Scientist: The target is a phosphotransferase from Hyalangium, possibly just one domain of it: EDRIAAVIDWEDAAVGDPLSDLACSRVELMCAYGEAAMEAFTAHYLRARGQAVDSEELALWELLVSSAALALMDRWGLEPRLEAARRSKTRVFLDRAAATLSRRDGR

The starting binder is a nanobody, numbered sequentially along its chain: EVQLQASGGGFVQPGGSLRLSCAASGSTSSLDVVGWFRQAPGKEREFVSAIISVVGTLSYYADSVKGRFTISRDNSKNTVYLQMNSLRAEDTATYYCAPAWALLLKRAPEYWGQGTQVTVSS

This is the structural model for those sequences.
Amino acid sequence: EDRIAAVIDWEDAAVGDPLSDLACSRVELMCAYGEAAMEAFTAHYLRARGQAVDSEELALWELLVSSAALALMDRWGLEPRLEAARRSKTRVFLDRAAATLSRRDGR
Amino acid sequence: EVQLQASGGGFVQPGGSLRLSCAASGSTSSLDVVGWFRQAPGKEREFVSAIISVVGTLSYYADSVKGRFTISRDNSKNTVYLQMNSLRAEDTATYYCAPAWALLLKRAPEYWGQGTQVTVSS
């Protein structure tokens, strides 16, 4: 059930901005199952899509959604230890996305 | 639940300046992440700038506006600003601000309210 709940957002990728949906799924999978599962999902998604993605545009959306998650996570009703763990993983994800964007800008 | 109101649009000549405002009533945590997007008629909504204050303050800009636009936050007024300088005809669009919940829960841009019109023309 938890694996199914984490995959539900995959269906939304076809309706709105597809990179925002991919970014949200990557953060959720990273938090729930770890990096290997998140990267396996990403590889599957890209094969099904049939097109490459702009890695800088994806990093931008990942930054936005991970930051939004941190801003709102206190409203999700998580147990304090679970919230702390999820915040830590989300922050690593945010920092990686920010680093990608900073290398592009040379700042 | 928190609604953001974008305002400050108007008519301006090329090379001119405008300052847009994105104001919230209520919780200031809704301003911890704010993104500006714009949409010209017949085009898809595009990213303009974002300010992120969840861990320190970071600002990001689309390449098309770097060096011309500046995003800032004034906590005492519960408002995020977008200072737009050296405006060009290509900046003509409806500008929308999106809070954290809109970025997560309603990722499609049509849920981001009415926006404020910026028209850059001679």
């Amino acid at each position: 059930e938890d694996r199914i709940a984490a995959v539900i957002d995959w269906e939304d990728a076809a309706v709105g901005d597809p990179l925002s949906d991919l970014a949200c799924s990557r953060v959720e999978l990273m938090c729930a199952y770890g990096e290997a599962a998140m990267e396996a999902f990403t590889a599957h998604y890209l094969r099904a899509r049939g097109q490459a993605v702009d890695s800088e545009e994806l990093a931008l959306w990942e930054l936005l959604v991970s930051s939004a998650a941190l801003a709102l996570m206190d409203r999700w009703g998580l147990e304090p230890r679970l919230e702390a763990a999820r915040r830590s993983k989300t922050r690593v994800f945010l920092d990686r996305a920010a680093a990608t964007l900073s290398r592009r800008d040379g700042r | 639940e928190v609604q953001l109101q974008a305002s400050g649009g108007g008519f301006v000549q090329p090379g001119g300046s405008l300052r847009l405002s994105c104001a919230a009533s209520g919780s200031t945590s809704s301003l911890d992440v704010v993104g500006w997007f714009r949409q010209a008629p017949g085009k898809e909504r595009e990213f303009v700038s974002a300010i992120i204050s969840v861990v320190g303050t970071l600002s990001y800009y689309a390449d098309s506006v770097k060096g011309r636009f500046t995003i800032s936050r004034d906590n005492s007024k519960n408002t995020v600003y977008l200072q737009m300088n050296s405006l060009r005809a290509e900046d003509t669009a409806t500008y929308y601000c999106a809070p954290a919940w809109a970025l997560l829960l309603k990722r499609a841009p049509e849920y981001w309210g009415q926006g404020t019109q910026v028209t850059v023309s001679s």

Colleague: Everything said here about structures and binding comes from computational prediction rather than measurement.

Scientist: What does Trp101Gln do in the binder's CDR3 loop?

Colleague: It comes out ahead in the prediction and becomes the current lead. The tryptophan only grazes the target's Leu72, whereas glutamine settles against it. A slimmer, more flexible side chain probably fits this spot more easily than a rigid double ring.

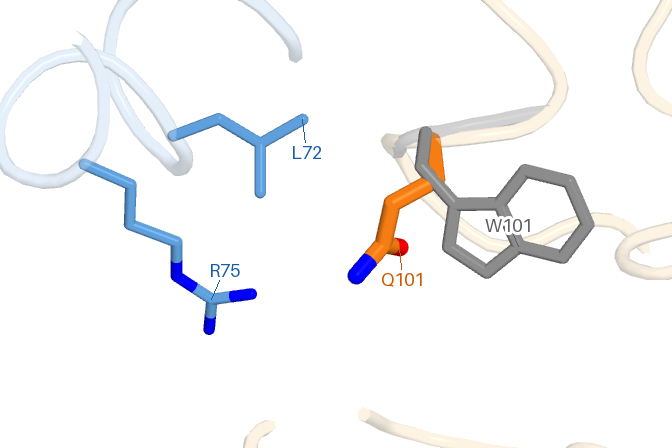
Trp101Gln near the target's Leu72 and Arg75, with the old side chain gray, the new one orange and target residues blue, as in all the close-ups. Only one of the repeated predictions is pictured each time, with dashes for its possible hydrogen bonds; the description keeps to bonds found in a majority of the models.

Scientist: And Ala100Leu, next door?

Colleague: That mutant falls far behind in the prediction, so the current lead stays. Alanine's methyl group rests against the target's Ala68 and Leu72, but with leucine the binder has no reliable placement. I infer that the loop lies too close to the target helix to admit a long, branched side chain.

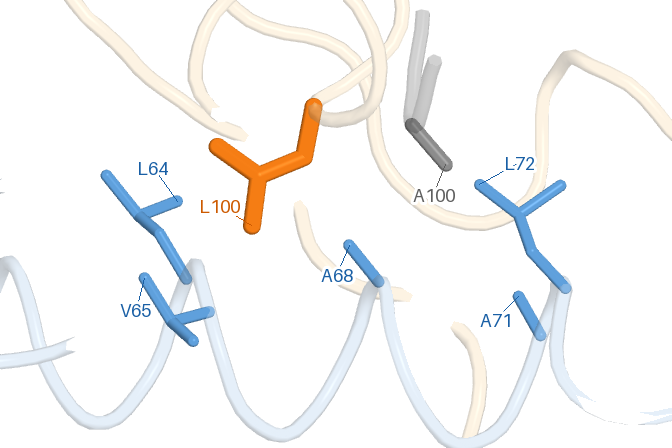
Ala100Leu with the target's Leu64, Val65, Ala68, Ala71 and Leu72.

Scientist: Suppose we combine Val33Phe in CDR1, Ile52Val and Val54Ala in CDR2, and Gln101Leu in CDR3.

Colleague: The combination is far inferior by the score and is dropped. In the current lead, binder residues 33, 52 and 54 all meet the target's Ser67, with Ile52 also reaching Leu63 and Val54 reaching Ala71, while Gln101 lies against Leu72. The mutant yields no trustworthy complex. Enlarging one side chain around Ser67 while trimming its partners could spoil the fit, but no single edit can be blamed.

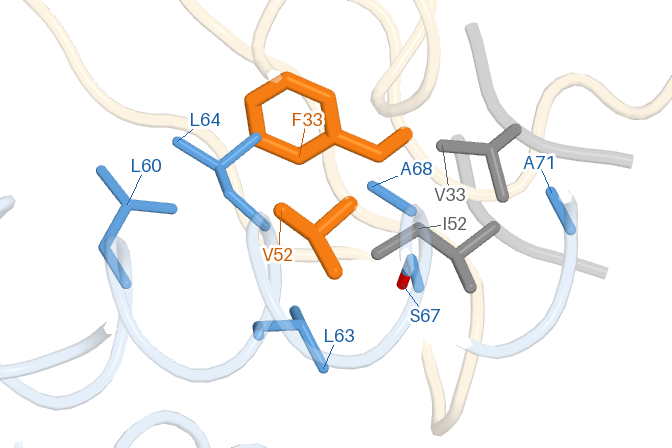
Val33Phe and Ile52Val with the target's Leu63, Leu64, Ser67 and Ala68.

Scientist: How does Leu103Phe fare in CDR3?

Colleague: It is predicted to be advantageous, and we carry it forward. Leucine merely brushes the target's Leu64, Val65 and Ala68, while phenylalanine makes firm contact with Trp61 and Leu64. The broad ring seems to cover hydrophobic surface that leucine leaves loosely filled. Nearby, the binder's Leu104 trades the target's Val65 for Leu72, and its Leu105 picks up Cys24.

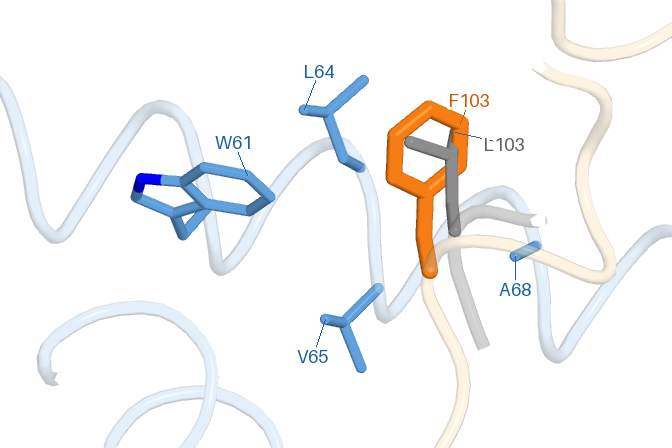
Leu103Phe with the target's Trp61, Leu64, Val65 and Ala68.

Scientist: What about Ser30Leu in CDR1?

Colleague: It comes out level in the prediction, so the current lead keeps serine. That serine hardly reaches the target's Arg75, and leucine finds no lasting partner, so the extra hydrophobic surface apparently goes unused. Some CDR3 contacts rearrange, including a salt bridge to the target's Asp21 passing from the binder's Arg107 to Lys106, with no net benefit.

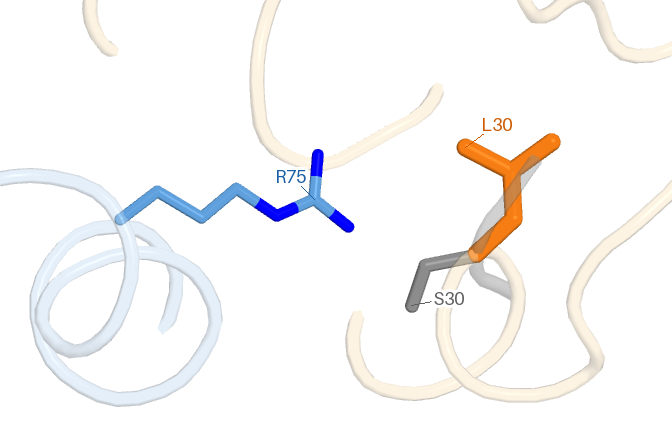
Ser30Leu with the target's Arg75.

Scientist: Take Ala50Val in CDR2 together with Ala100Pro, Leu105Asn and Lys106Arg in CDR3.

Colleague: This mutant is superior by the score, and all four edits enter the current lead. Val50 presses against the target's Leu64, which alanine only skims. Pro100 keeps alanine's contacts with Ala68 and Leu72. Asn105 gives up leucine's contact with Cys24, while Arg106 lies against Asp21 and forms a salt bridge, where lysine has no steady partner. The binder's Phe103 also shifts from the target's Trp61 to Ala68, and its Leu104 returns from Leu72 to Val65.

Scientist: Why would proline fit where leucine doesn't?

Colleague: Its ring is compact, folding back onto the backbone, and it may also stiffen the loop. Still, the gain belongs to the group, since none of these edits appears alone.

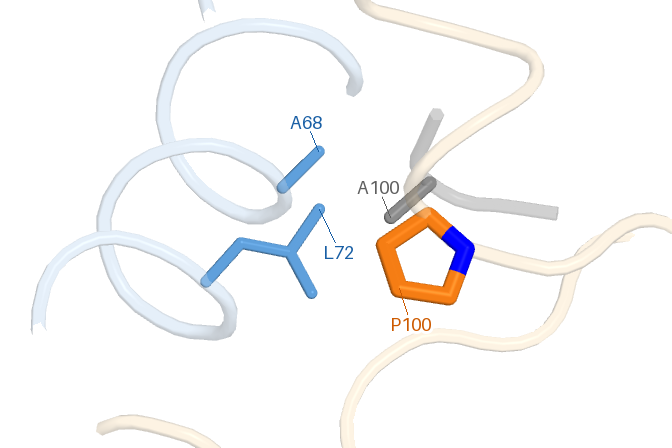
Ala100Pro with the target's Ala68 and Leu72.

Scientist: What happens with Pro100Phe, Phe103Ile, Asn105Tyr and Arg107Lys, all in CDR3?

Colleague: Together they are predicted to be severely damaging, and none is kept. In the current lead, Pro100 and Phe103 cover the target's Leu64, Ala68 and Leu72 between them, Arg107 pairs with Asp21, and Asn105 has no regular partner. The mutant has no dependable binding arrangement. Bulk at position 100 is a reasonable suspect, given Ala100Leu, but the other edits could contribute.

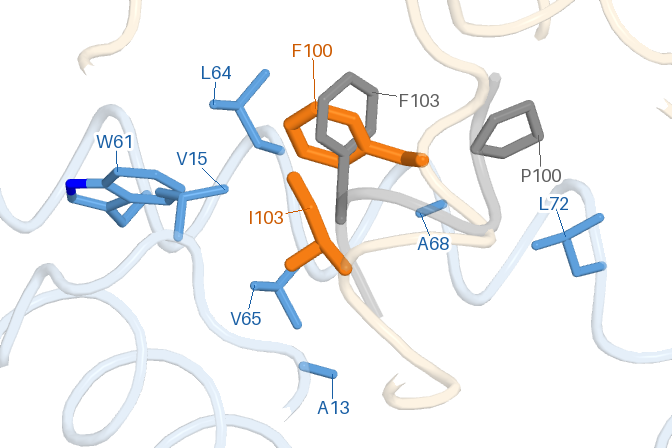
Pro100Phe and Phe103Ile with the target's Trp61, Leu64, Val65, Ala68 and Leu72.

Scientist: And Leu58Phe in CDR2?

Colleague: It is predicted to be tolerated, with no real gain, so leucine stays. Leucine has no consistent target contact, whereas phenylalanine reaches the target's Leu63 and Leu94. Those partners suit an aromatic ring, and the contacts don't explain why nothing improves.

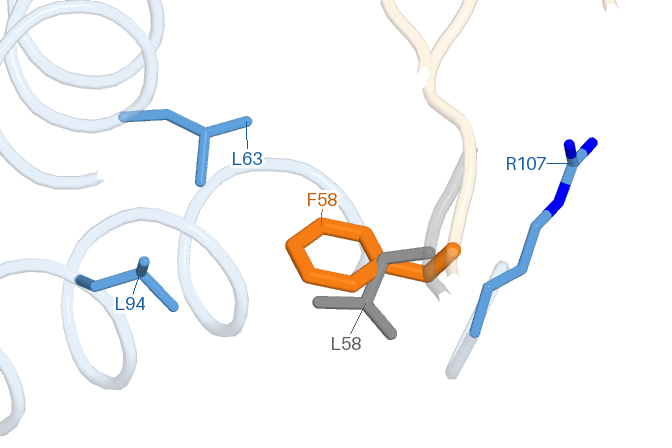
Leu58Phe with the target's Leu63, Leu94 and Arg107.

Scientist: How about Val33Ile in CDR1?

Colleague: It comes out far behind in the prediction and is set aside. Isoleucine touches the target's Ser67 just as valine does, but the binder's Val54 loses its hold on Ser67, Leu70 and Ala71. The added carbon may prop the neighboring CDR2 loop away from the helix. A tight space would also be consistent with the result for the mutant containing Val33Phe.

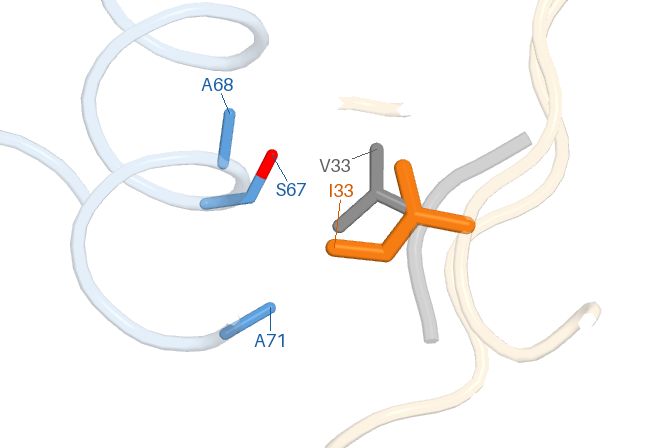
Val33Ile with the target's Ser67, Ala68 and Ala71.

Scientist: What does Arg107Asn do in CDR3?

Colleague: By the score it is on a par with the current lead, which stays as it is. Arginine's salt bridge to the target's Asp21 disappears, and asparagine finds no stable contact. The binder's Arg106 also sits less snugly against Asp21, though it keeps its own salt bridge, which may be why the loss matters so little.

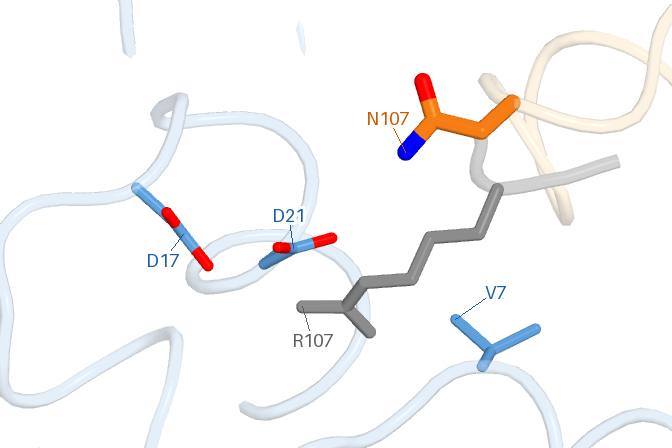
Arg107Asn with the target's Val7, Asp17 and Asp21.

Scientist: And Arg107Lys on its own?

Colleague: That too is predicted to be tolerated without advantage, so arginine remains. Lysine keeps the positive charge but not the salt bridge to the target's Asp21. Both substitutions suggest that this bridge is dispensable, and that Arg107Lys alone doesn't account for the earlier CDR3 combination's result.

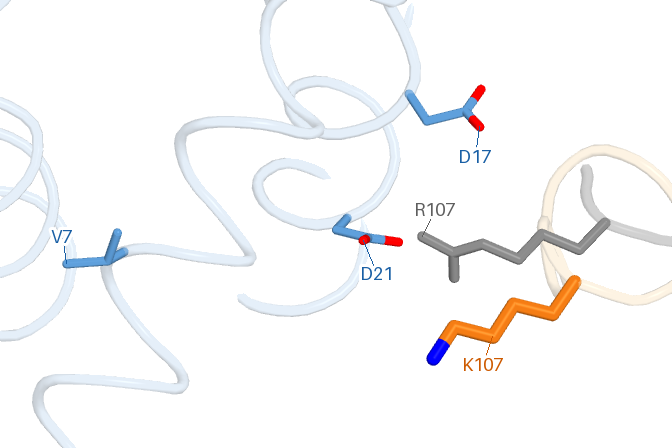
Arg107Lys with the target's Val7, Asp17 and Asp21.

Scientist: Where does Leu104Tyr, in the same loop, land?

Colleague: Behind the current lead in the prediction, so it isn't adopted. Leucine nestles against the target's Val65, Ala68 and Ala69. Tyrosine keeps Val65 and Ala69, loses Ala68, and extends to Trp76 and Glu28, hydrogen-bonding to the latter. Perhaps that bond cannot repay a poorer fit against the helix and the cost of stripping water from polar groups.

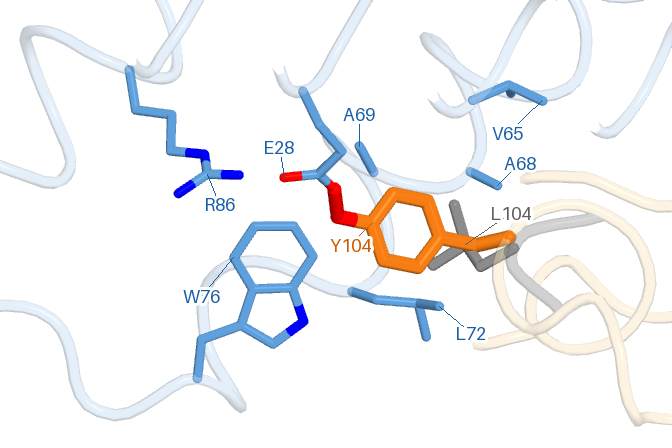
Leu104Tyr with the target's Glu28, Val65, Ala68, Ala69 and Trp76.

Scientist: What about its neighbor, with Phe103Trp?

Colleague: The mutant is inferior by the score, and phenylalanine stays. Tryptophan retains the contacts with the target's Leu64 and Ala68 and adds a hydrogen bond to the Leu64 backbone. Elsewhere, the binder's Phe37 loses the target's Trp61 and its Val54 loses Ser67, although its Val33 gains Ala71 and its Phe47 gains Leu64. The larger ring seems to shift how the whole binder sits. Phenylalanine looks like the best size, between leucine and tryptophan.

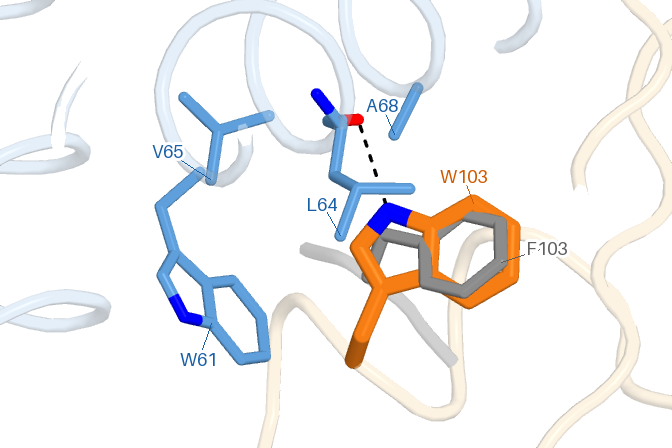
Phe103Trp with the target's Trp61, Leu64, Val65 and Ala68.

Scientist: How does Ile52Phe do in CDR2?

Colleague: It is predicted to be highly damaging, and we keep isoleucine. That side chain fits against the target's Leu63 and Ser67, while the phenylalanine mutant finds no convincing position on the target. The ring is probably too large or the wrong shape. Smaller isn't necessarily safe either, since Ile52Val appears only in a combination that fares very poorly.

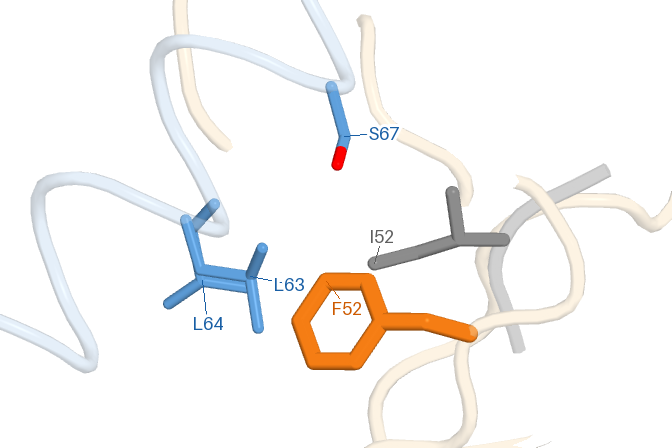
Ile52Phe with the target's Leu63, Leu64 and Ser67.

Scientist: And Leu58Ile, also in CDR2?

Colleague: It ties with the current lead in the prediction and isn't carried forward. Leucine has no steady partner, and isoleucine makes only glancing contact with the target's Leu94. With phenylalanine also neutral, this position seems to contribute little.

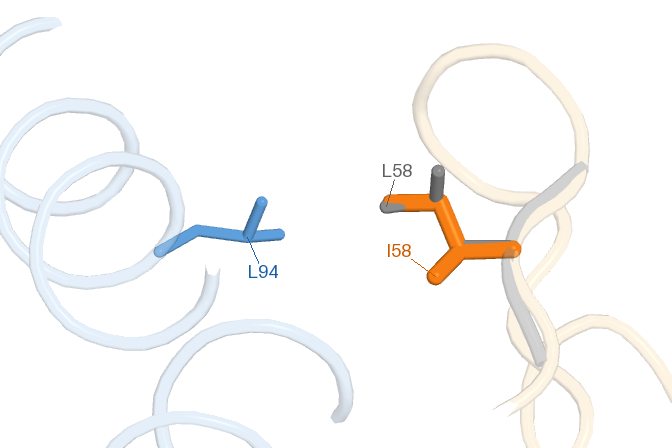
Leu58Ile with the target's Leu94.

Scientist: What does Val55Asp do in that loop?

Colleague: It is neither superior nor inferior by the score, so valine stays. Valine leans against the target's Arg91, and aspartate forms a salt bridge with it instead. Arginine offers both a hydrocarbon stem and a charged tip, so either pairing makes sense. Any benefit may be offset as the binder's Val54 slips off the target's Ser67 and its Arg106 loosens against Asp21.

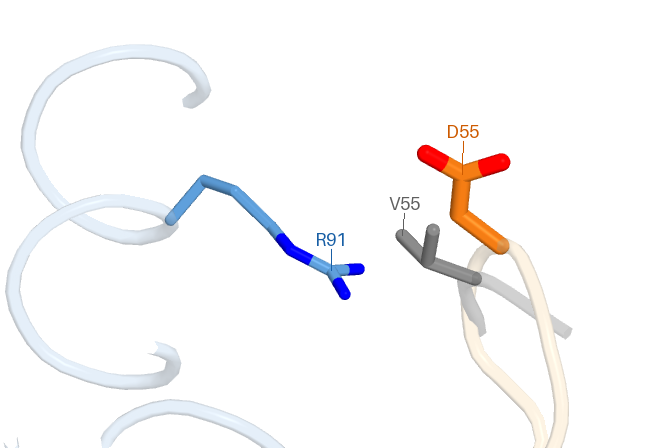
Val55Asp with the target's Arg91.

Scientist: Which design is best overall?

Colleague: The current lead, carrying Ala50Val, Ala100Pro, Trp101Gln, Leu103Phe, Leu105Asn and Lys106Arg. It comes out far ahead of the start in the prediction, with a confidently modelled interface: EVQLQASGGGFVQPGGSLRLSCAASGSTSSLDVVGWFRQAPGKEREFVSVIISVVGTLSYYADSVKGRFTISRDNSKNTVYLQMNSLRAEDTATYYCAPPQAFLNRRAPEYWGQGTQVTVSS

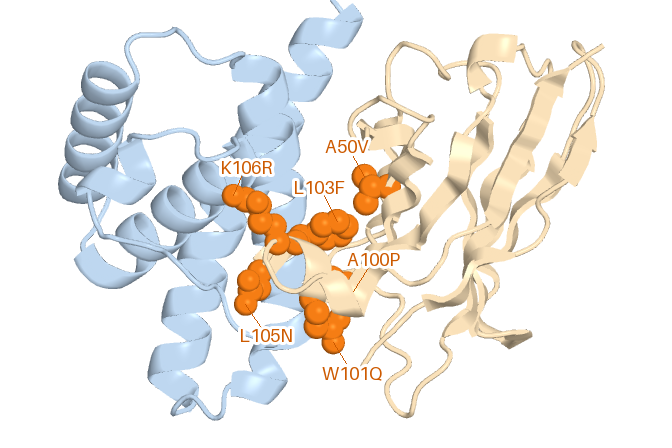
The whole final complex, with the target pale blue, the binder pale orange and side chains that differ from the start as orange spheres.

Scientist: So what does this target want from a binder?

Colleague: The predictions favor a close, mostly hydrophobic fit along the target's helical stretch from Leu60 to Leu72. In CDR3, that means compact proline or alanine at 100, glutamine over tryptophan at 101, phenylalanine at 103 and leucine over tyrosine at 104. Around the target's Ser67, they favor the binder's modest aliphatic residues Val33, Ile52 and Val54, with Val50 against the target's Leu64.

The binder's framework takes part too, though no edit tests it: Phe37, Phe47 and Tyr60 meet the target's Trp61, Leu60 and Leu63 respectively, while Asp63 and Lys66 pair with its Arg104 and Asp105. The binder's Arg106 supplies a positive partner for the target's Asp21, and binder positions 30, 55, 58 and 107 accept the alternatives tried.

Above all, the predictions favor avoiding extra bulk at binder positions 33, 52 and 100, and oversized rings at 103 and 104, even when they bring a new hydrogen bond.